A tyrosine sits on a loop of this target, a bacterial ATPase, offering an aromatic ring beside strands lined with valine, isoleucine and leucine. Against this surface we place a 79-residue minibinder. All structures here are modelled, and every verdict on binding is a prediction drawn from those models, not a measurement.

Target: MKQTTWSDEGYTLHHYRDKDQDEVDIVVEDEHGALVGIEVKASATVHANDFKGMRKLLDTCGDDLKLGIVMYDGTKVVPFGDRLFAAPMSCLWV

Starting binder: GKYDVEVEELKDKNGNVKGYLLAQYDKEEKKIEMVALIGFEGGKPFRVYMGPLTEEQYEKLKKLDFEEAVEEFKKIISQ

Co-folded model of the target and the binder:
């Protein structure tokens, strides 16, 4: 299911979710079709399985997905592919 | 892999983290490939900007508070 939530600055915002409830919270698309995917996980740990939604998006969109990020309650940036990363988000409660 | 990502916090005037800058570096070309600015509200992303920025532009953004960084980023991507 794909929904547009905001497109104020020449960007289109989408939600991406498949039937298994694997989702990408926000997918930003610019006027050239470049995509950035962003997901939030309220956990100090991240695994390859946390990227199922991102990987499905990557499989669908190919090179148009420039960057896929899962923000988590950890301390390090962790790669899960050439364009897929987990990044620390210390303010999940703030 | 080909890329690294750097993360920087953006805070409001009260010191509360409101968002992040994420810089994607191309290790082979030794340059920034993409910068994303992600704003959060209630723990969820609600505002995202992206674009190819120069190192100088990225370094400037890192020194700004959240709202200043949003306005500067918007200026950069609008030419």
């Amino acid at each position: 299911m794909k929904q547009t939530t905001w497109s104020d600055e020449g960007y289109t915002l989408h939600h991406y979710r498949d039937k298994d409830q694997d989702e990408v919270d926000i997918v930003v698309e610019d006027e050239h079709g470049a995509l950035v995917g962003i997901e939030v996980k309220a956990s100090a740990t991240v695994h390859a399985n946390d990227f199922k939604g991102m990987r499905k998006l990557l499989d669908t969109c190919g090179d148009d997905l420039k960057l896929g990020i899962v923000m988590y309650d950890g301390t390090k940036v962790v790669p899960f592919g050439d364009r897929l990363f987990a990044a620390p988000m210390s303010c999940l409660w703030v | 892999g080909k890329y690294d990502v750097e993360v920087e916090e953006l805070k409001d005037k009260n010191g509360n983290v409101k968002g992040y800058l994420l810089a994607q570096y191309d290790k082979e070309e030794k340059k920034i490939e993409m910068v994303a600015l992600i704003g959060f509200e209630g723990g969820k992303p609600f505002r995202v900007y992206m674009g190819p920025l120069t190192e100088e532009q990225y370094e400037k953004l890192k020194k700004l508070d959240f709202e200043e960084a949003v306005e500067e980023f918007k200026k950069i991507i609008s030419q």

That tyrosine is the target's Y11, and the binder's Y49, M50 and I77 gather around it. Further along, the binder's four strands meet the target's I38, I69, F85 and M89. Each step mutates the incumbent, the best design so far, and is compared with it.

What happens when the binder takes E9->R and P45->Y? It ranks far worse, with no reliable pose. The binder's E9 hydrogen-bonds to the target's S90, and P45 rests on the target's I26, I38 and V40. Charge reversal or a bulky ring could be responsible. The starting design stays.

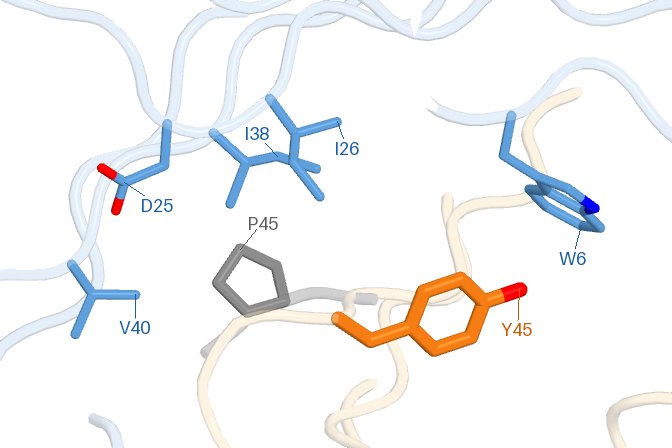
P45->Y, laid onto the earlier pose near the target's I26, I38 and V40, with the old side chain gray, the new one orange and target residues blue. In every panel, a dashed line is a polar contact in that particular model; the text counts only contacts that most of the models share.

How about Y3->F and V5->L, both on the first strand? Computed binding goes up. F3 keeps the tyrosine's contacts with the target's D82, R83 and F85. V5 reached only F85, whereas L5 also reaches L67, I69 and V77, so the longer side chain plausibly fills a hydrophobic hollow. Both mutations carry forward.

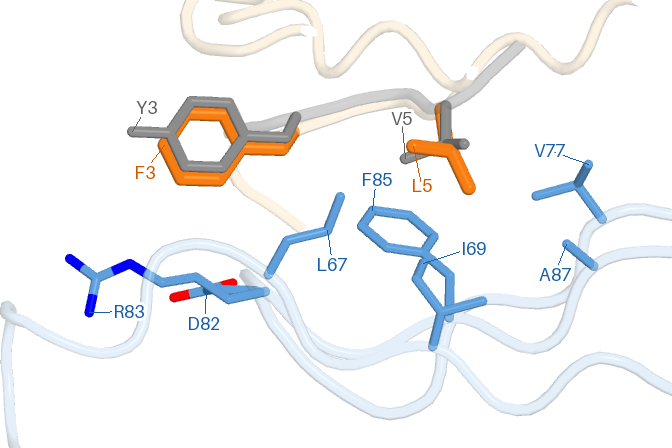
V5->L and Y3->F with the target's L67, I69, V77, D82, R83 and F85.

What comes of F3->Y together with L22->F? Predicted binding is essentially unchanged. On the second strand, F22 adds the target's M71 to leucine's contact with I69, but Y3 keeps only R83, and the binder's M50 loses the target's L35. Gains and losses may cancel, and the incumbent stands.

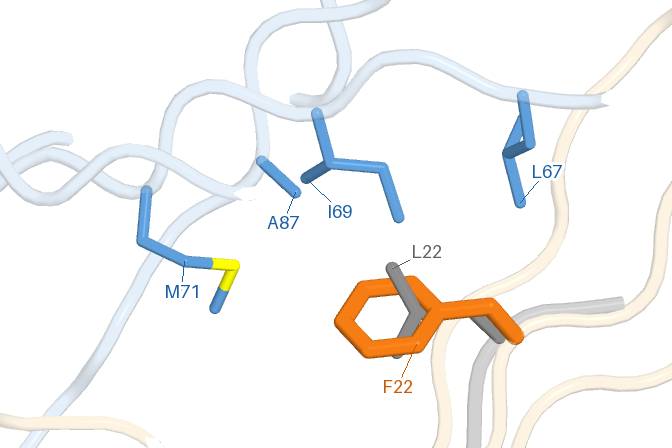
L22->F beside the target's L67, I69, M71 and A87.

Suppose we make E9->F and V48->E? The variant ranks much lower and has no dependable pose. Phenylalanine cannot hydrogen-bond to the target's S90, and glutamate brings a charge where V48 lay against the target's V28 and I38. Either could be costly, and neither is kept.

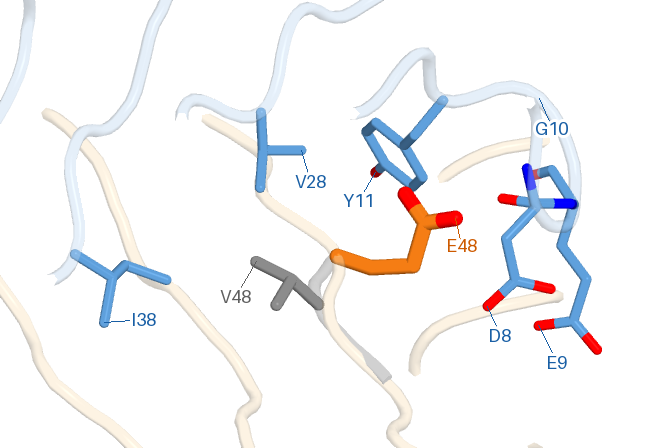
V48->E laid onto the earlier pose, near the target's Y11, V28 and I38.

Where do L5->Y and F40->V take us? Computed binding drops sharply, and the model cannot place the binder with confidence. Tyrosine may be too large or polar for leucine's hollow, while valine shortens a side chain that touched the target's V40 and M89. This pair cannot separate those effects.

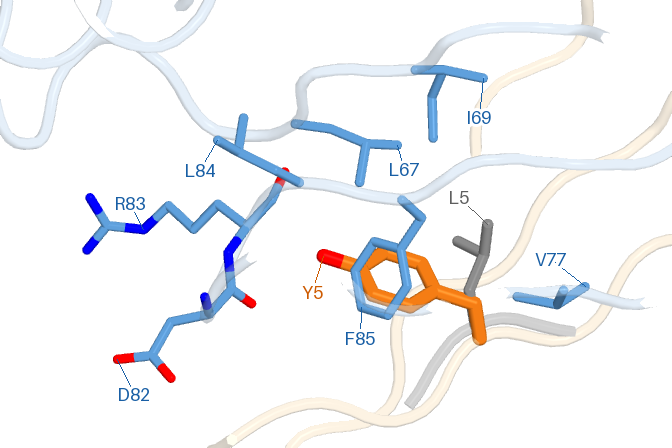
L5->Y laid onto the earlier pose, among the target's L67, I69, V77 and F85.

And L5->V with Q24->I? This ranks far worse, without a trustworthy pose. Valine presumably surrenders leucine's reach, but the starting design docked with valine there. That casts suspicion on isoleucine too, which cannot make Q24's hydrogen bond to the backbone of the target's K66.

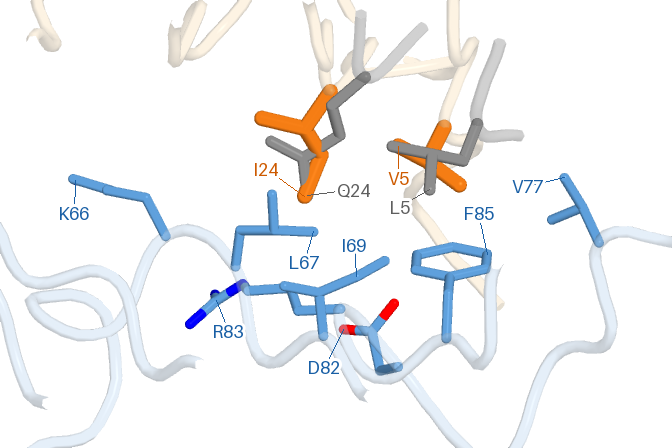
L5->V and Q24->I near the target's K66, L67, I69 and F85.

What do F40->A and P45->I do? The design is predicted to bind more tightly. A40 only grazes the target's M89, giving up phenylalanine's packing. On the fourth strand, I45 touches the target's I26, I38 and V40, where the incumbent's proline touched I26 and V40. Isoleucine suits both strands and greasy surfaces, though the credit belongs to the pair. This becomes the incumbent.

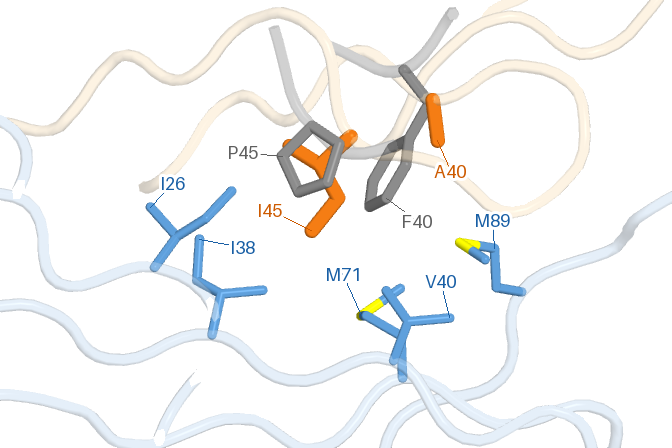
P45->I and F40->A with the target's I26, I38, V40, M71 and M89.

How does the binder fare with Y20->W and G43->N? Predicted binding is greatly reduced, and no convincing pose emerges. Y20 lay against the target's M71 and M89 and hydrogen-bonded to the backbone of S90; tryptophan is larger and lacks that hydroxyl. G43, brushing the target's V40, M89 and W93, may occupy a loop position with little room.

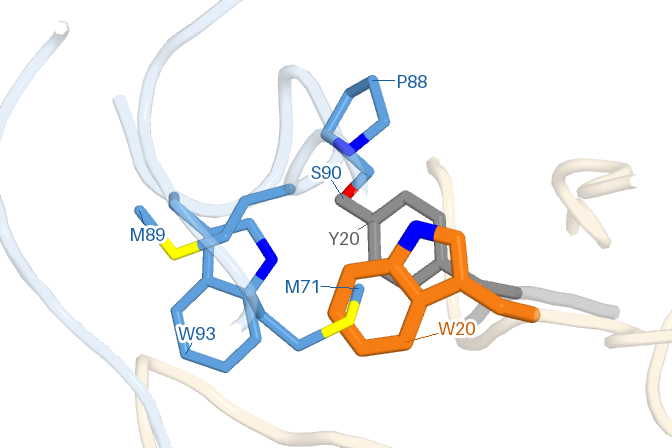
Y20->W near the target's M71, P88, M89 and S90.

What follows from K2->W and I45->T? The variant ranks far lower. W2 leans on the target's G81 and D82 but lacks lysine's backbone hydrogen bond to D82. T45 makes no lasting contact where isoleucine touched the target's I26, I38 and V40, probably because it is smaller and more polar. New packing by the binder's I38 and F46 does not rescue it.

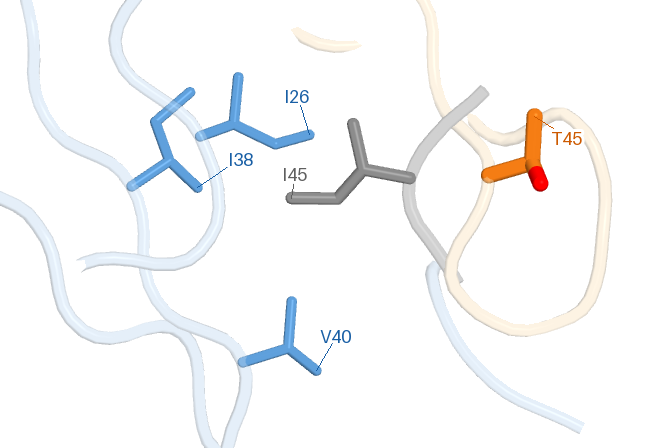
I45->T beside the target's I26, I38 and V40.

What if F3->Y is paired with L5->W? Computed binding falls steeply, leaving no credible pose. Tyrosine at position 3 has been tolerated before, so the likelier cause is tryptophan crowding the space among the target's L67, I69, V77 and F85.

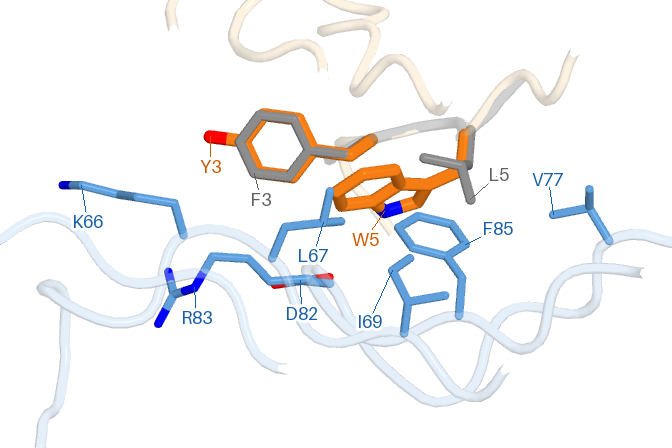
L5->W and F3->Y laid onto the earlier pose, near the target's L67, I69, R83 and F85.

Now, F3->V and E9->K? The binder is predicted to bind more weakly. K9 still hydrogen-bonds to the target's S90 despite its reversed charge. V3 leaves the target's D82 and R83 and only skims F85, and the binder's K2 loses its backbone bond to D82. A ring may help hold this end of the strand down.

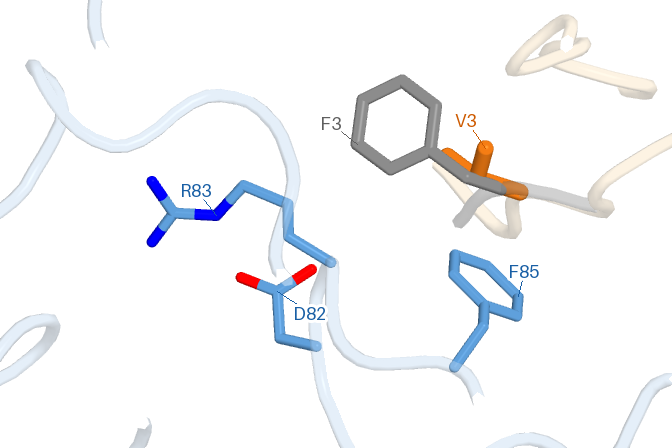
F3->V with the target's D82, R83 and F85.

What should we expect from R47->Q and K74->R? The result ranks much worse, with its placement uncertain. R47 only brushed the target's D8, and K74, on the binder's second helix, lay against the target's E9. A positive charge is lost near an acidic loop, but such light contacts do not explain so large a fall.

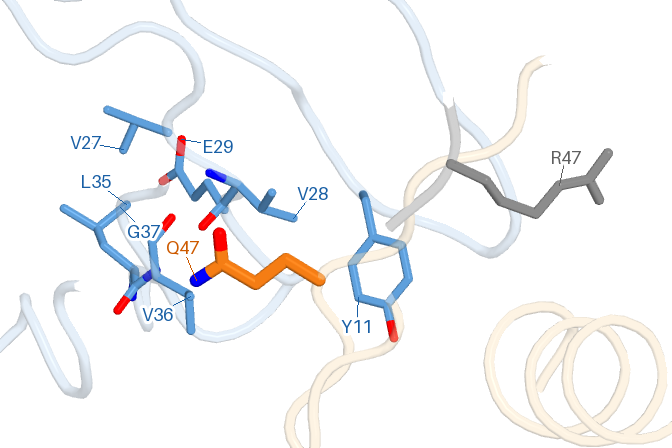
R47->Q laid onto the earlier pose, near the target's Y11, V28 and E29.

How do E9->Q and M50->P play out? Predicted binding is strongly reduced. The pose shifts, and Q9 scarcely reaches the target's S90. P50 keeps the backbone hydrogen bond to the target's Y11 and packs against Y11 and V28, but loses D30, A34 and V36. Methionine's flexible length seems to cover ground that proline cannot.

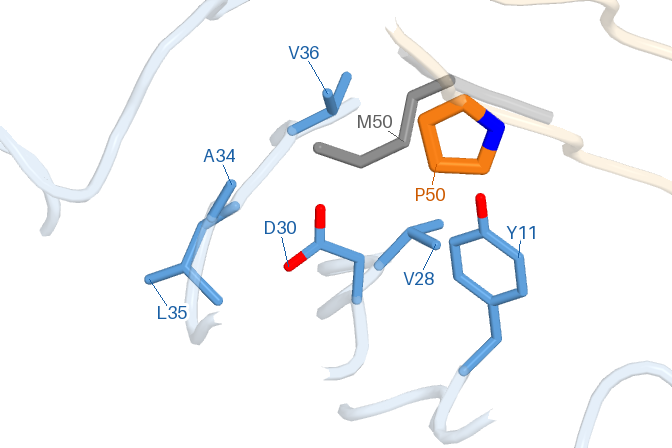
M50->P with the target's Y11, V28, D30, A34 and V36.

What about L5->F and M50->S? This pair ranks far lower, and the model settles on no clear pose. Phenylalanine puts a rigid ring into leucine's hollow, while serine is probably too short to span the target's Y11, V28 and V36. Both mutations disturb well-packed positions, so we cannot apportion blame.

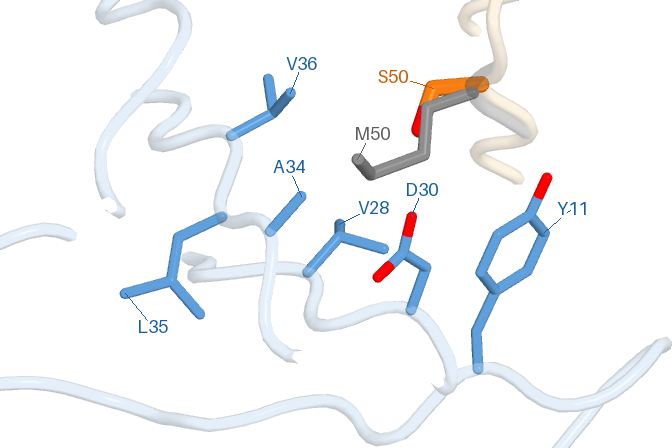
M50->S laid onto the earlier pose, near the target's Y11, V28, A34 and V36.

Where does Q24->K with Y49->L leave us? Computed binding goes down. K24 retains the hydrogen bond to the backbone of the target's K66 but loses packing on L67, and brings like charges together. L49 touches the target's E9 and Y11 as tyrosine did, though perhaps less snugly without a ring. The incumbent holds.

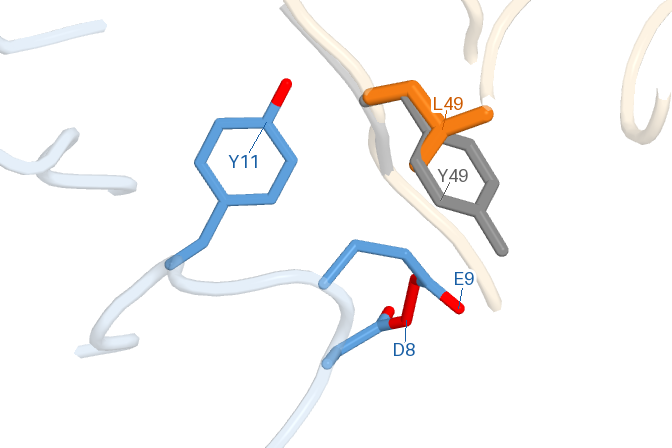
Y49->L beside the target's D8, E9 and Y11.

What is the effect of K2->N and F73->V? The design ranks worse. N2 preserves the backbone hydrogen bond to the target's D82, and V73, on the second helix, loses only a faint touch on the target's Y11. The contacts explain little; lost charge attraction or looser packing within the binder might contribute.

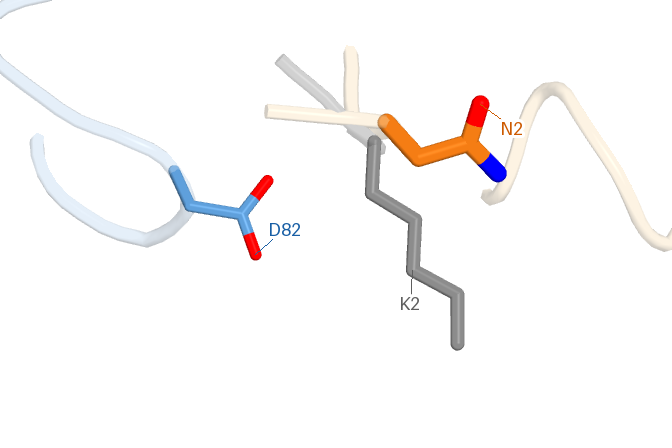
K2->N next to the target's D82.

What happens with Y20->N and L22->F? Predicted binding is improved. N20 leaves the target's M71, keeps M89, and hydrogen-bonds to the backbone of P88 instead of S90. F22 extends from the target's I69 to M71, A87 and M89. The binder's I38 also gains M71 and M89, although L5 and I45 shed some contacts. L22->F brought no net gain alongside F3->Y, so the smaller residue at 20 may be making room for the ring. Both mutations are kept.

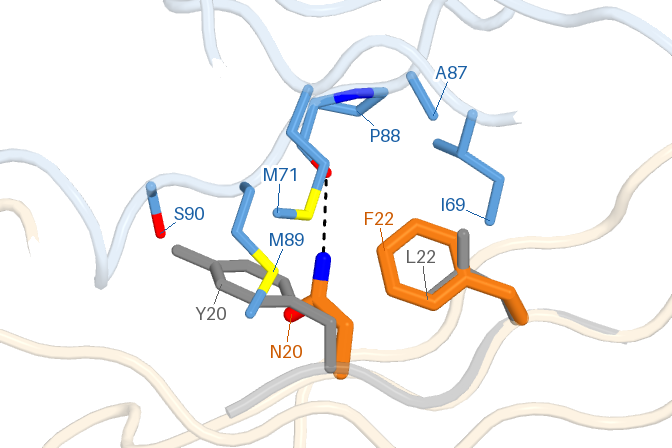
L22->F and Y20->N with the target's I69, M71, A87, P88, M89 and S90.

This is the best design overall. It carries Y3->F, V5->L, Y20->N, L22->F, F40->A and P45->I, has a confidently modelled interface, and is predicted to bind far more tightly than the start.

Final binder: GKFDLEVEELKDKNGNVKGNLFAQYDKEEKKIEMVALIGAEGGKIFRVYMGPLTEEQYEKLKKLDFEEAVEEFKKIISQ

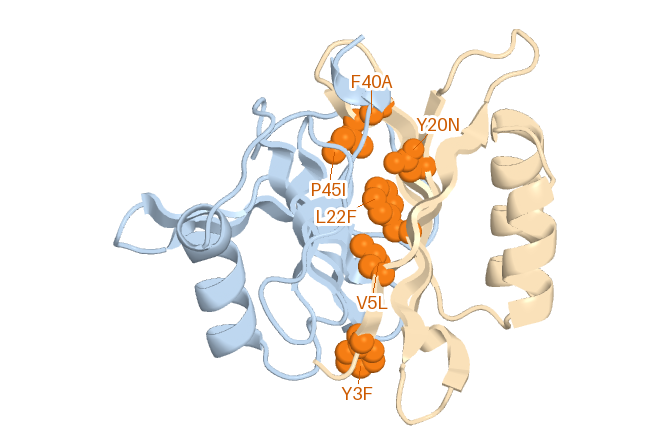
The whole final complex, target pale blue and binder pale orange, with side chains that differ from the start as orange spheres.

So what does this target want? The predictions favor hydrophobic side chains fitted to its strands: leucine at binder position 5 against L67, V77 and F85, phenylalanine at 22 against I69, M71, A87 and M89, isoleucine at 45 against I26 and M71, and valine at 48 against V28 and I38. Methionine at 50 spans Y11 to V36, with Y49 also on Y11, and an aromatic ring at 3 covers D82 and R83. Alanine suffices at 40.

Around that packing, the predictions favor hydrogen bonds from the binder's K2, E9, N20 and Q24 to the target's D82, S90, P88 and K66 respectively. In the final model, the binder's G42 and G43 also bond backbone to backbone with the target's V94 and L92.

The predictions disfavor aromatic rings at 5, tryptophan at 20, tyrosine or threonine at 45, a charge at 48, short side chains at 50, and replacing E9 or Q24. Because every mutation came with a partner, these preferences remain inferences rather than isolated effects.